# Minibinder edits against an IrrE N-terminal-like domain

The surface covered by the binder was a largely helical face of an IrrE N-terminal-like domain-containing protein from Nitrobacteraceae, with hydrophobic side chains set among charged ones. The binder had 76 residues and three helices.

Target sequence: MSDIIFEAPPRSGENIEDLADAVREAFGLSDETYFPVVAFVEKGLQHLVSGILFDVVEADTMGARLGAVNPLTGAFMIREDVYDAAVADNPRHRFTVAHEAGHALMHVGTLNRMPASDGKVPAYRDPEWQANRFAAALLMPRQLVKKCRSVEEIMQRFGVSREAAELRIKTLKLRIQI

Starting binder: MKISESELEELNEERNEKIEDRMIKYKLKKIKKKKMSKEEVEKLKKNIERDFEYLDRFDKVVTSEFVKKVKKMIIN

Here is the predicted structure of the unmutated complex.
């Protein structure tokens, strides 16, 4: 009868940047270029989100989903191949893990259902936009990334894909040649 | 339902060992499957040591004030 979408409490880009900076500060990682995102979700998140439970799950159990955070229980699951790739420094899957960490921080117990007929969810209430912005800010903190001179330097220093680095440059309006 | 603090510590230590085993496993596969120079092997050893230091770092939160700050921002 009706399609359902989810919305989150509103967050500006700056709010999300501040959150990512604060997470790094809590663990003494503000100046760390290569953020240890797998170790963070395994050990760090539980200090910040009560009841978070991390697990690596076989692909047969998760199907096509790369990772998931249960918004009611705080169960944090990463598909085994995604986890292995992220541990092996795969930039796309490091971003996947950071994205799910964003959901763990911002979207447990906070999402609202709404009919799709109410229109599009604006970016500042879109859980996926918020999680993507958080992942970018966590991996590529604004105060460090703005010192870089090229896309390649960003990719190398922060362990991110070219696509992620290019979007970060555009979002922060950096004067870096793409 | 009753779990003592020492039992909780033991479960957490067991989980840490499993995390370390998973993190090492893939990197050792890379060594076995690649012809690697001496320099590349040394870099991989440093990366493994780095990963263990990060696990220890997250056990030792810098201060509770920074954690409280994050928790306030999660609500906001």
């Amino acid at each position: 009868m009706s399609d359902i979408i989810f919305e989150a409490p509103p967050r500006s880009g700056e709010n999300i940047e501040d959150l990512a900076d604060a997470v790094r500060e809590a663990f003494g990682l503000s100046d760390e270029t290569y953020f240890p995102v797998v170790a963070f979700v395994e050990k760090g998140l539980q200090h910040l989100v009560s009841g978070i439970l991390f697990d690596v799950v076989e692909a047969d159990t998760m199907g096509a989903r790369l990772g998931a955070v249960n918004p009611l229980t705080g169960a944090f699951m990463i598909r085994e191949d995604v986890y292995d790739a992220a541990v092996a420094d795969n930039p796309r899957h490091r971003f996947t893990v950071a994205h799910e960490a964003g959901h763990a921080l911002m979207h447990v117990g906070t999402l609202n259902r709404m009919p799709a007929s109410d229109g599009k969810v604006p970016a500042y209430r879109d859980p996926e936009w918020q999680a993507n912005r958080f992942a970018a800010a966590l991996l590529m903190p604004r105060q460090l990334v703005k010192k870089c001179r090229s896309v390649e330097e960003i990719m190398q220093r922060f362990g991110v894909s070219r696509e992620a680095a290019e979007l970060r440059i555009k979002t922060l309006k950096l004067r870096i040649q793409i | 339902m009753k779990i003592s603090e020492s039992e909780l510590e033991e479960l957490n230590e067991e989980r840490n060992e499993k995390i370390e085993d998973r993190m090492i496993k893939y990197k050792l596969k890379k060594i076995k499957k690649k012809k690697m120079s001496k320099e590349e092997v040394e870099k991989l050893k440093k990366n493994i040591e780095r990963d263990f230091e990060y696990l220890d770092r997250f056990d030792k939160v810098v201060t509770s004030e920074f954690v409280k700050k994050v928790k306030k921002m999660i609500i906001n």

All structures and outcomes here came from computation, and none was measured experimentally. A script chose each candidate's edits and applied them to the baseline, the best design so far. Binder residues are spelled out (valine 70), while three-letter names (Leu48) always belong to the target.

## 1. Positions 61, 67 and 70

The edits were valine 61 to leucine, valine 67 to tyrosine and valine 70 to tyrosine. Valine 61 had touched target Phe27 and His47, valine 67 Leu48, and valine 70 Ala22, Val23 and Leu48. The candidate was predicted to bind worse. It could not be placed reliably, perhaps because the tyrosines crowded the hydrophobic patch under helix 3.

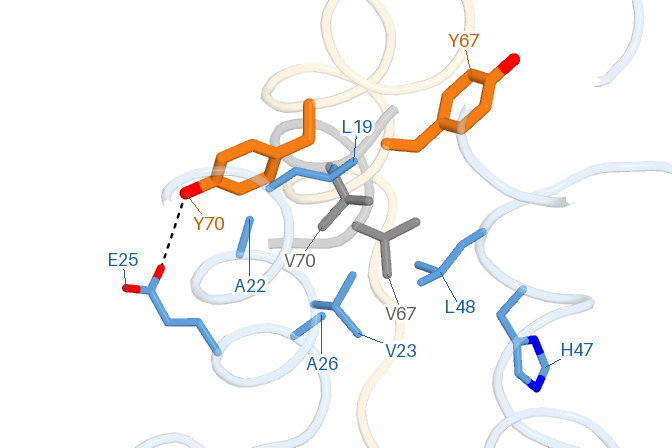
Tyrosines 67 and 70 near target Ala22, Val23 and Leu48, with old side chains gray, new ones orange and target residues blue. Throughout, dashed lines are the polar contacts of just the one model drawn; the text counts only contacts that most of the models share.

## 2. Positions 23, 50 and 66

This candidate changed methionine 23 to phenylalanine, arginine 50 to lysine and phenylalanine 66 to isoleucine. The methionine had grazed Val38 and Tyr83, the arginine had met Tyr34 and paired with Asp89, and the phenylalanine had covered Glu25 and Ala26. Predicted binding was about the same. Phenylalanine 23 reached Val38, isoleucine 66 kept both neighbours and lysine 50 lost the salt bridge, so gains and losses may have cancelled.

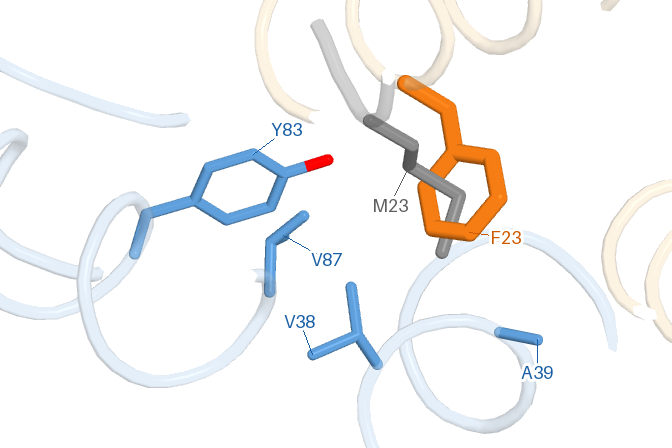
Methionine 23 to phenylalanine, with target Val38 and Tyr83.

## 3. Positions 59 and 73

The edits were aspartate 59 to tyrosine, at a salt bridge with Lys43, and methionine 73 to tryptophan, against Asp18, Leu19 and Ala22. A far weaker binder was expected. The modelled complex was too uncertain to read, though either large ring might have obstructed the fit.

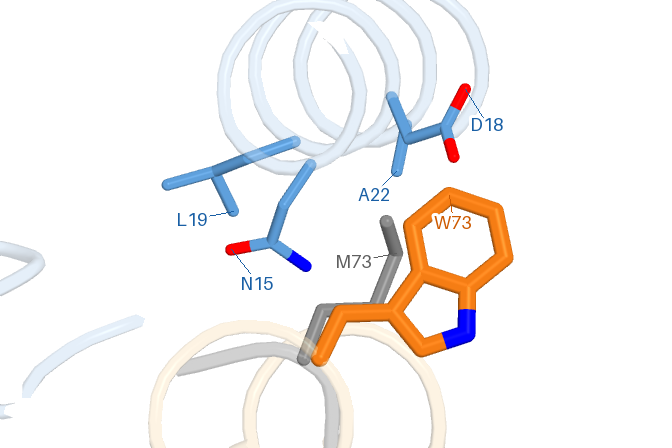
Methionine 73 to tryptophan, with target Asp18, Leu19 and Ala22.

## 4. Positions 55 and 71

Leucine 55 to glutamate altered a contact with Ala39 and Lys43, and lysine 71 to isoleucine one with Leu48. The pair was predicted to bind worse, and no dependable arrangement emerged. Burying a carboxylate beside Ala39 was one possible cost.

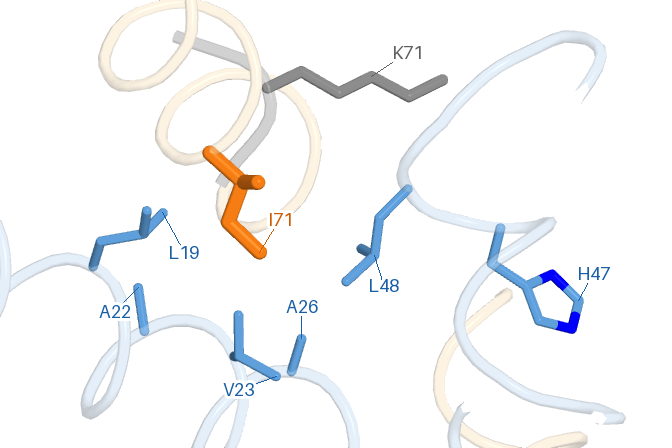
Lysine 71 to isoleucine, with target His47 and Leu48.

## 5. Positions 22, 58 and 61

The edits were arginine 22 to glutamate, phenylalanine 58 to lysine and valine 61 to isoleucine. The arginine had paired with Glu42, the phenylalanine had filled a pocket including Phe27, Leu29, Ala39 and Phe40, and the valine had touched Phe27 and His47. This was expected to be a weaker binder. Its placement was uncertain, but a charge in the greasy pocket and an acid facing Glu42 were both plausible liabilities.

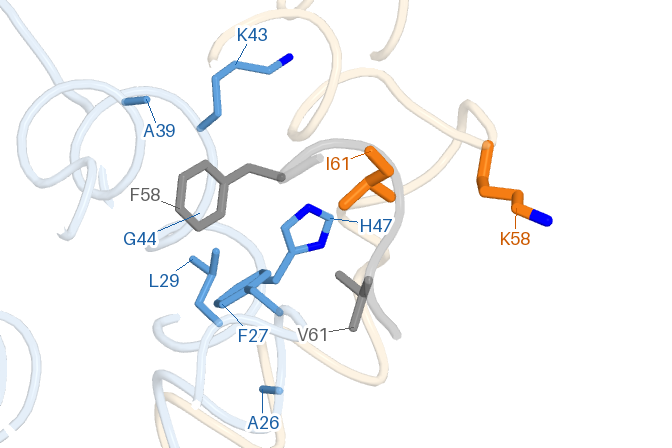
Lysine 58 and isoleucine 61 laid onto the earlier design's pose, near target Phe27, Leu29 and His47.

## 6. Positions 55 and 66

Leucine 55 to alanine shortened the side chain against Ala39 and Lys43, while phenylalanine 66 to lysine replaced the ring over Glu25 and Ala26. The candidate was predicted to bind better and became the baseline. Alanine still touched Lys43, and lysine kept both contacts. A positive charge may have suited the acidic Glu25, although neither edit was tested alone.

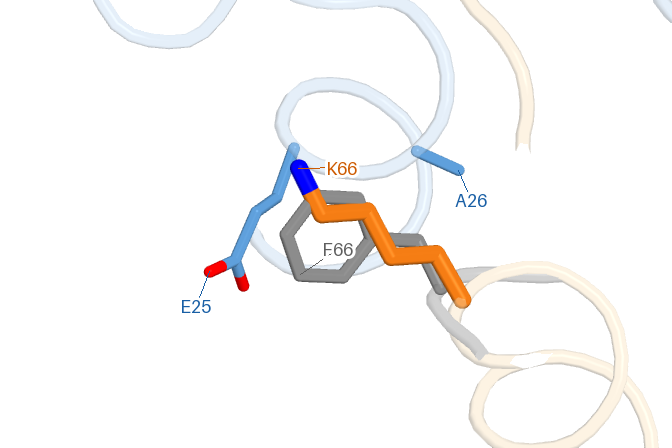
Phenylalanine 66 to lysine, with target Glu25 and Ala26.

## 7. Positions 27, 54 and 75

Here the edits were lysine 27 to glutamate, tyrosine 54 to histidine and isoleucine 75 to threonine. The lysine had paired with Glu42 and touched Tyr83, the tyrosine had hydrogen-bonded to Glu32 and rested on Pro36, and the isoleucine had brushed Arg11. A weaker binder was expected. Histidine kept only Pro36, and salt bridges disappeared at both position 27 and lysine 30. Charge reversal beside an acidic surface probably contributed.

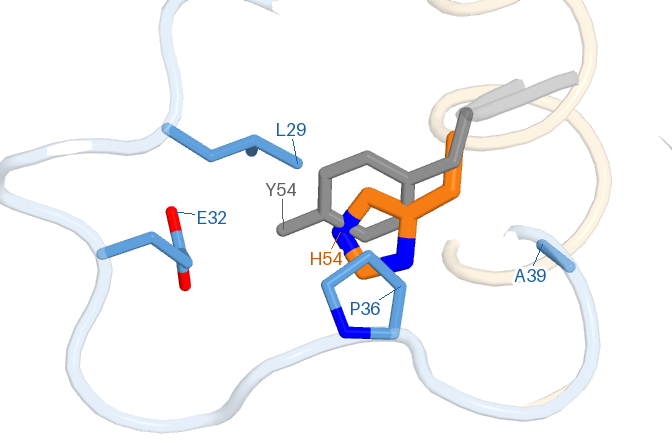
Tyrosine 54 to histidine, with target Glu32 and Pro36.

## 8. Positions 54 and 66

Tyrosine 54 to arginine, beside Glu32 and Pro36, came with lysine 66 to methionine, over Glu25 and Ala26. Binding was predicted to be worse. Both kept their packing, but arginine formed no bond to Glu32. That loss, or removing the positive charge near Glu25, could have been responsible.

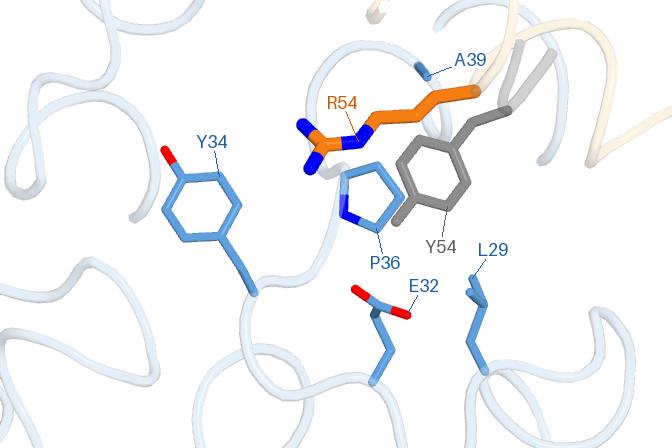
Tyrosine 54 to arginine, with target Glu32 and Pro36.

## 9. Positions 62 and 70

The edits were valine 62 to alanine, in the loop touching Phe27 and His47, and valine 70 to asparagine, against Ala22, Val23 and Leu48. The candidate was expected to be a much weaker binder. Alanine lost Phe27, and asparagine touched only Ala26. Both edits stripped hydrophobic packing, the likely cause.

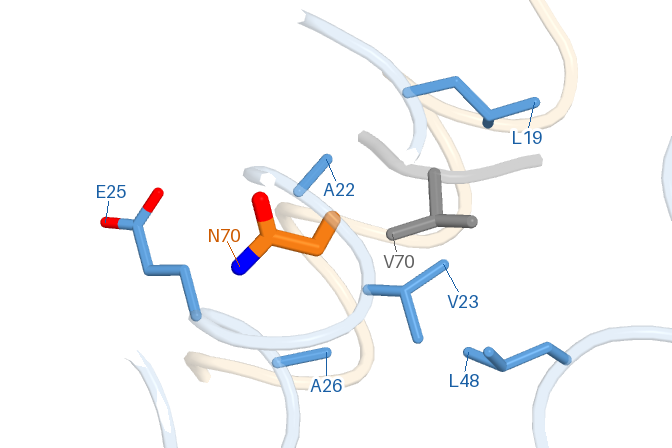
Valine 70 to asparagine, with target Ala22, Val23, Ala26 and Leu48.

## 10. Positions 29 and 70

Lysine 29 to arginine changed a residue with no lasting target contact, and valine 70 to isoleucine enlarged the one against Ala22, Val23 and Leu48. The result was predicted to bind better, and both edits entered the baseline. Arginine stayed clear of the target, while isoleucine kept the same partners. Its extra carbon probably filled the patch more snugly without tyrosine's bulk.

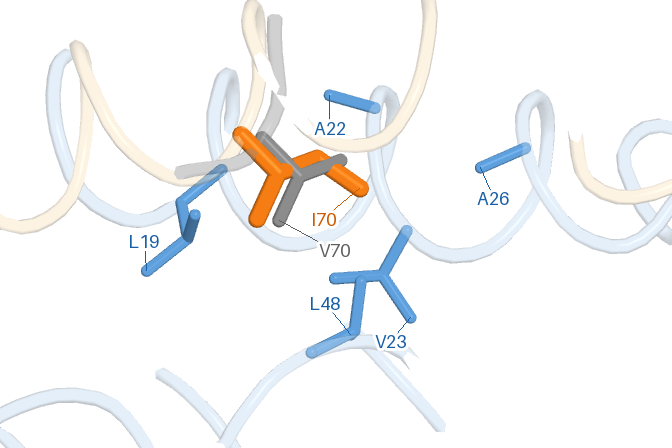
Valine 70 to isoleucine, with target Ala22, Val23 and Leu48.

## 11. Positions 54 and 73

The candidate combined tyrosine 54 to leucine with methionine 73 to tryptophan. The tyrosine had touched Leu29, Pro36 and Ala39 and bonded to Glu32, and the methionine had lain on Asp18, Leu19 and Ala22. A weaker binder was expected. Leucine lost Leu29 and Glu32, while tryptophan turned toward Asn15 and gave up the backbone hydrogen bond to Arg11. As in candidate 3, the ring may have been too large.

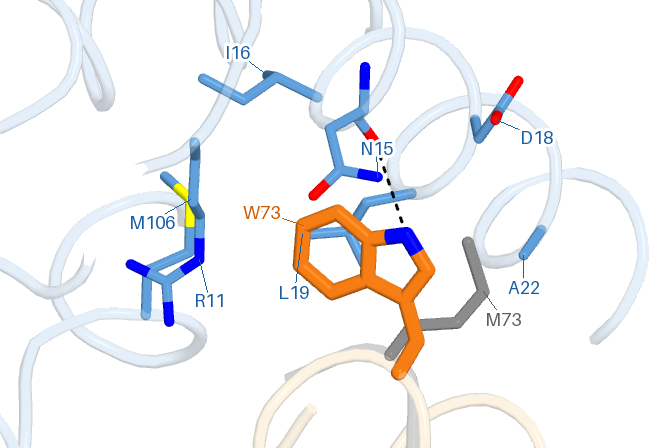
Methionine 73 to tryptophan, with target Arg11, Asn15 and Leu19.

## 12. Positions 50 and 71

The edits were arginine 50 to histidine, at the Asp89 salt bridge, and lysine 71 to aspartate, where Leu48 and Ser50 were only just within reach. No real change in binding was predicted, and the baseline stood. Histidine lost contact and aspartate merely skimmed Leu48, suggesting that both positions were peripheral.

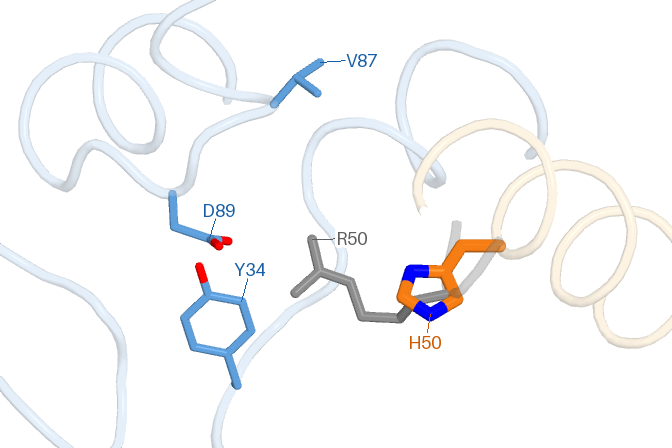
Arginine 50 to histidine, with target Tyr34 and Asp89.

## 13. Positions 66 and 67

Lysine 66 to phenylalanine restored the original ring over Ala26, and valine 67 to tyrosine enlarged a residue lightly touching His47 and Leu48. This candidate was predicted to bind far worse and had no trustworthy placement. Phenylalanine had been accommodated at the start, whereas both candidates with tyrosine 67 lacked a clear fit, making tyrosine the likelier obstacle.

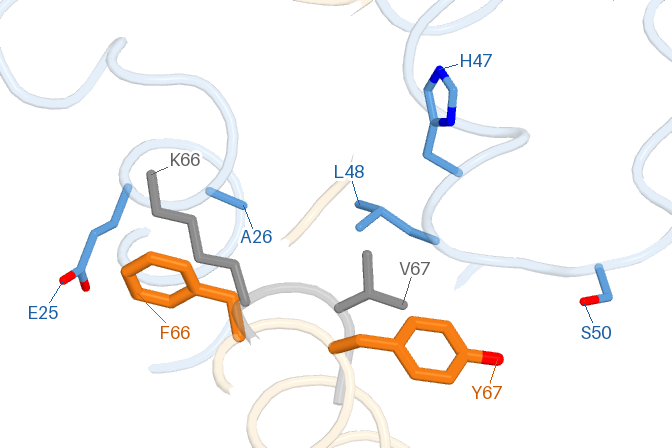
Phenylalanine 66 and tyrosine 67, with target Ala26, His47 and Leu48.

## 14. Positions 22, 57 and 58

The edits were arginine 22 to lysine, arginine 57 to phenylalanine and phenylalanine 58 to methionine. In this baseline, arginine 22 had no steady partner, arginine 57 paired with Glu32, and the phenylalanine occupied the pocket by Phe27. A stronger binder was expected, so all three were carried forward. Lysine paired with Asp55, the new ring lay on Gly28 and Leu29, and methionine retained Phe27, Leu29, Ala39 and Phe40. Helix 1 also gained contacts, so the benefit may have been shared.

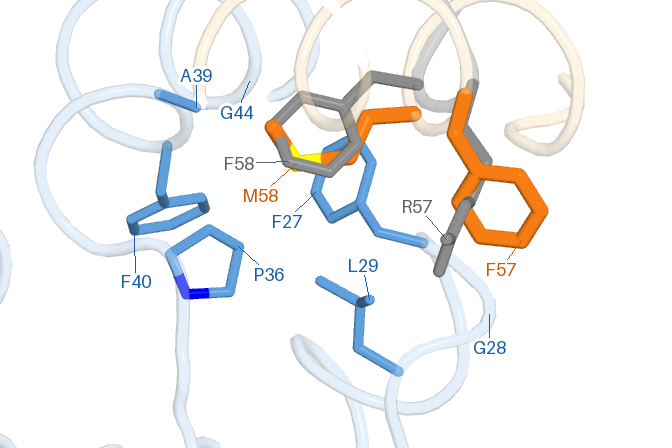
Phenylalanine 57 and methionine 58, with target Phe27, Gly28, Leu29 and Phe40.

## 15. Positions 54, 73 and 76

This candidate carried tyrosine 54 to methionine, methionine 73 to lysine and asparagine 76 to aspartate. The tyrosine had contacted Leu29, Glu32 and Pro36, the methionine Asp18, Leu19 and Ala22, and the asparagine, faintly, Pro9 through Arg11. It was predicted to bind about equally well and was not adopted. Lysine preserved the Arg11 backbone bond and much of the packing, probably through its slender chain. Methionine 54 kept only Pro36, so the Glu32 bond appeared dispensable here.

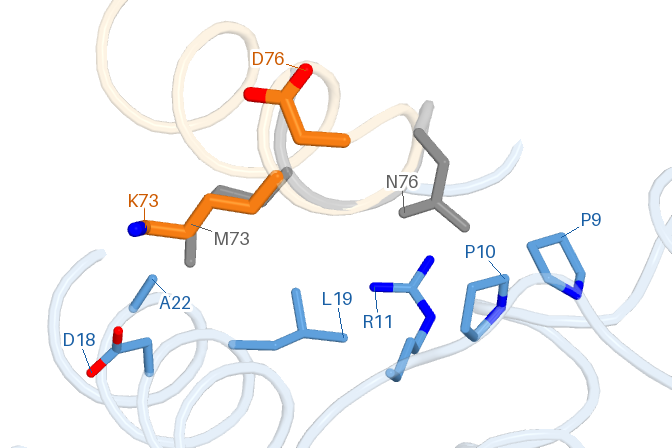
Lysine 73 and aspartate 76, with target Arg11, Leu19 and Ala22.

## 16. Positions 30 and 59

Lysine 30 to arginine altered salt bridges with Glu80 and Asp84, and aspartate 59 to serine a hydrogen bond with His47. Expected binding was essentially unchanged, leaving the baseline in place. Serine barely reached His47, but arginine kept Asp84 and lysine 34 also paired with it, perhaps compensating.

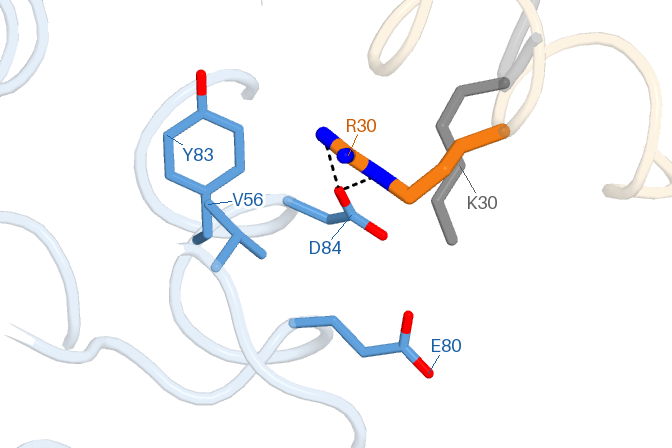
Lysine 30 to arginine, with target Glu80, Tyr83 and Asp84.

## 17. Positions 8, 51 and 74

The edits were leucine 8 to glutamine, aspartate 51 to glutamine and isoleucine 74 to leucine. Leucine 8 had made no steady contact, the aspartate had grazed Val38 and Ala39, and the isoleucine had touched Leu105, its backbone bonded to Arg11. Predicted to bind better, this became the baseline. Glutamine 51 settled against Val38, and leucine 74 added Leu19 to the existing contacts. Either improvement in packing could have helped.

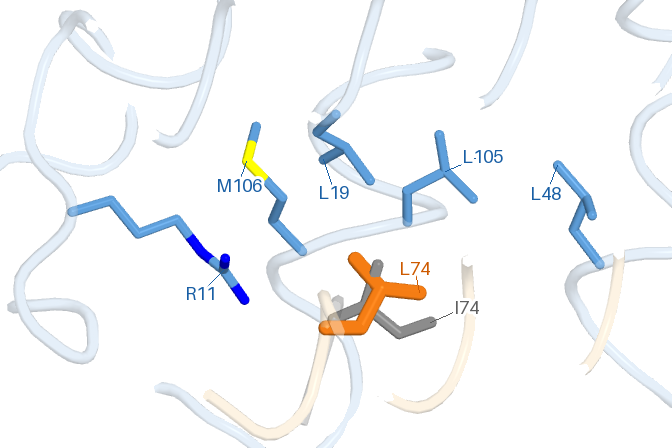
Isoleucine 74 to leucine, with target Arg11, Leu19 and Leu105.

## 18. Positions 23, 51 and 57

The candidate changed methionine 23 to tryptophan, glutamine 51 to arginine and phenylalanine 57 to isoleucine. The methionine had touched Glu42, Phe54, Val56 and Tyr83, the glutamine Val38, and the phenylalanine Gly28 and Leu29. It was expected to be a far weaker binder. Arginine gained bonds to Glu42 and Tyr83, but tryptophan kept only Tyr83, isoleucine lost contact, and helix 1 shed other packing. Those losses apparently outweighed the new polar bonds.

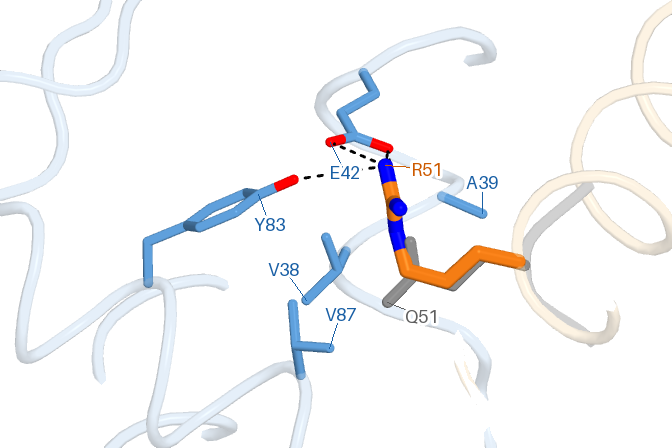
Glutamine 51 to arginine, with target Val38, Glu42 and Tyr83.

## The best design and what the predictions favored

Candidate 17 was the best overall, accumulating the edits of candidates 6, 10, 14 and 17. It was predicted to bind far better than the start, with a confidently modelled interface.

Final binder: MKISESEQEELNEERNEKIEDKMIKYKLRKIKKKKMSKEEVEKLKKNIERQFEYADFMDKVVTSEKVKKIKKMLIN

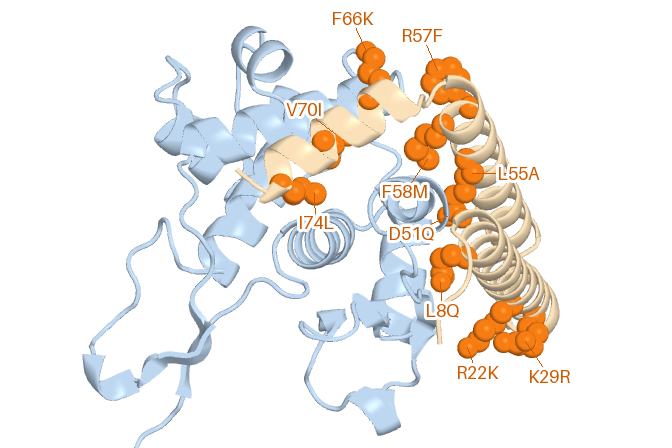
The final complex, with the target pale blue, the binder pale orange and side chains that differ from the start as orange spheres.

Because edits came in groups, individual preferences remained inferences. The predictions favored medium-sized hydrophobic side chains at the core: methionine 58 in the pocket by target Phe27 and Phe40, valine 62 on Phe27, isoleucine 70 against Ala22, Val23 and Leu48, and leucine 74 by Leu19 and Leu105. Slender chains suited positions 23 and 73, and alanine sufficed at 55. Rings suited the edge, with phenylalanine 57 over Gly28 and Leu29 and tyrosine 54 on Pro36, though the latter was not essential.

Around this core, the favored design faced the target's acids with lysines at 22, 27, 30 and 69, and placed another at 66 near Glu25. The predictions argued against tyrosine at 67, tryptophan at 23 or 73, a bulky or polar residue at 70, a charge at 58, and acids at 22 or 27.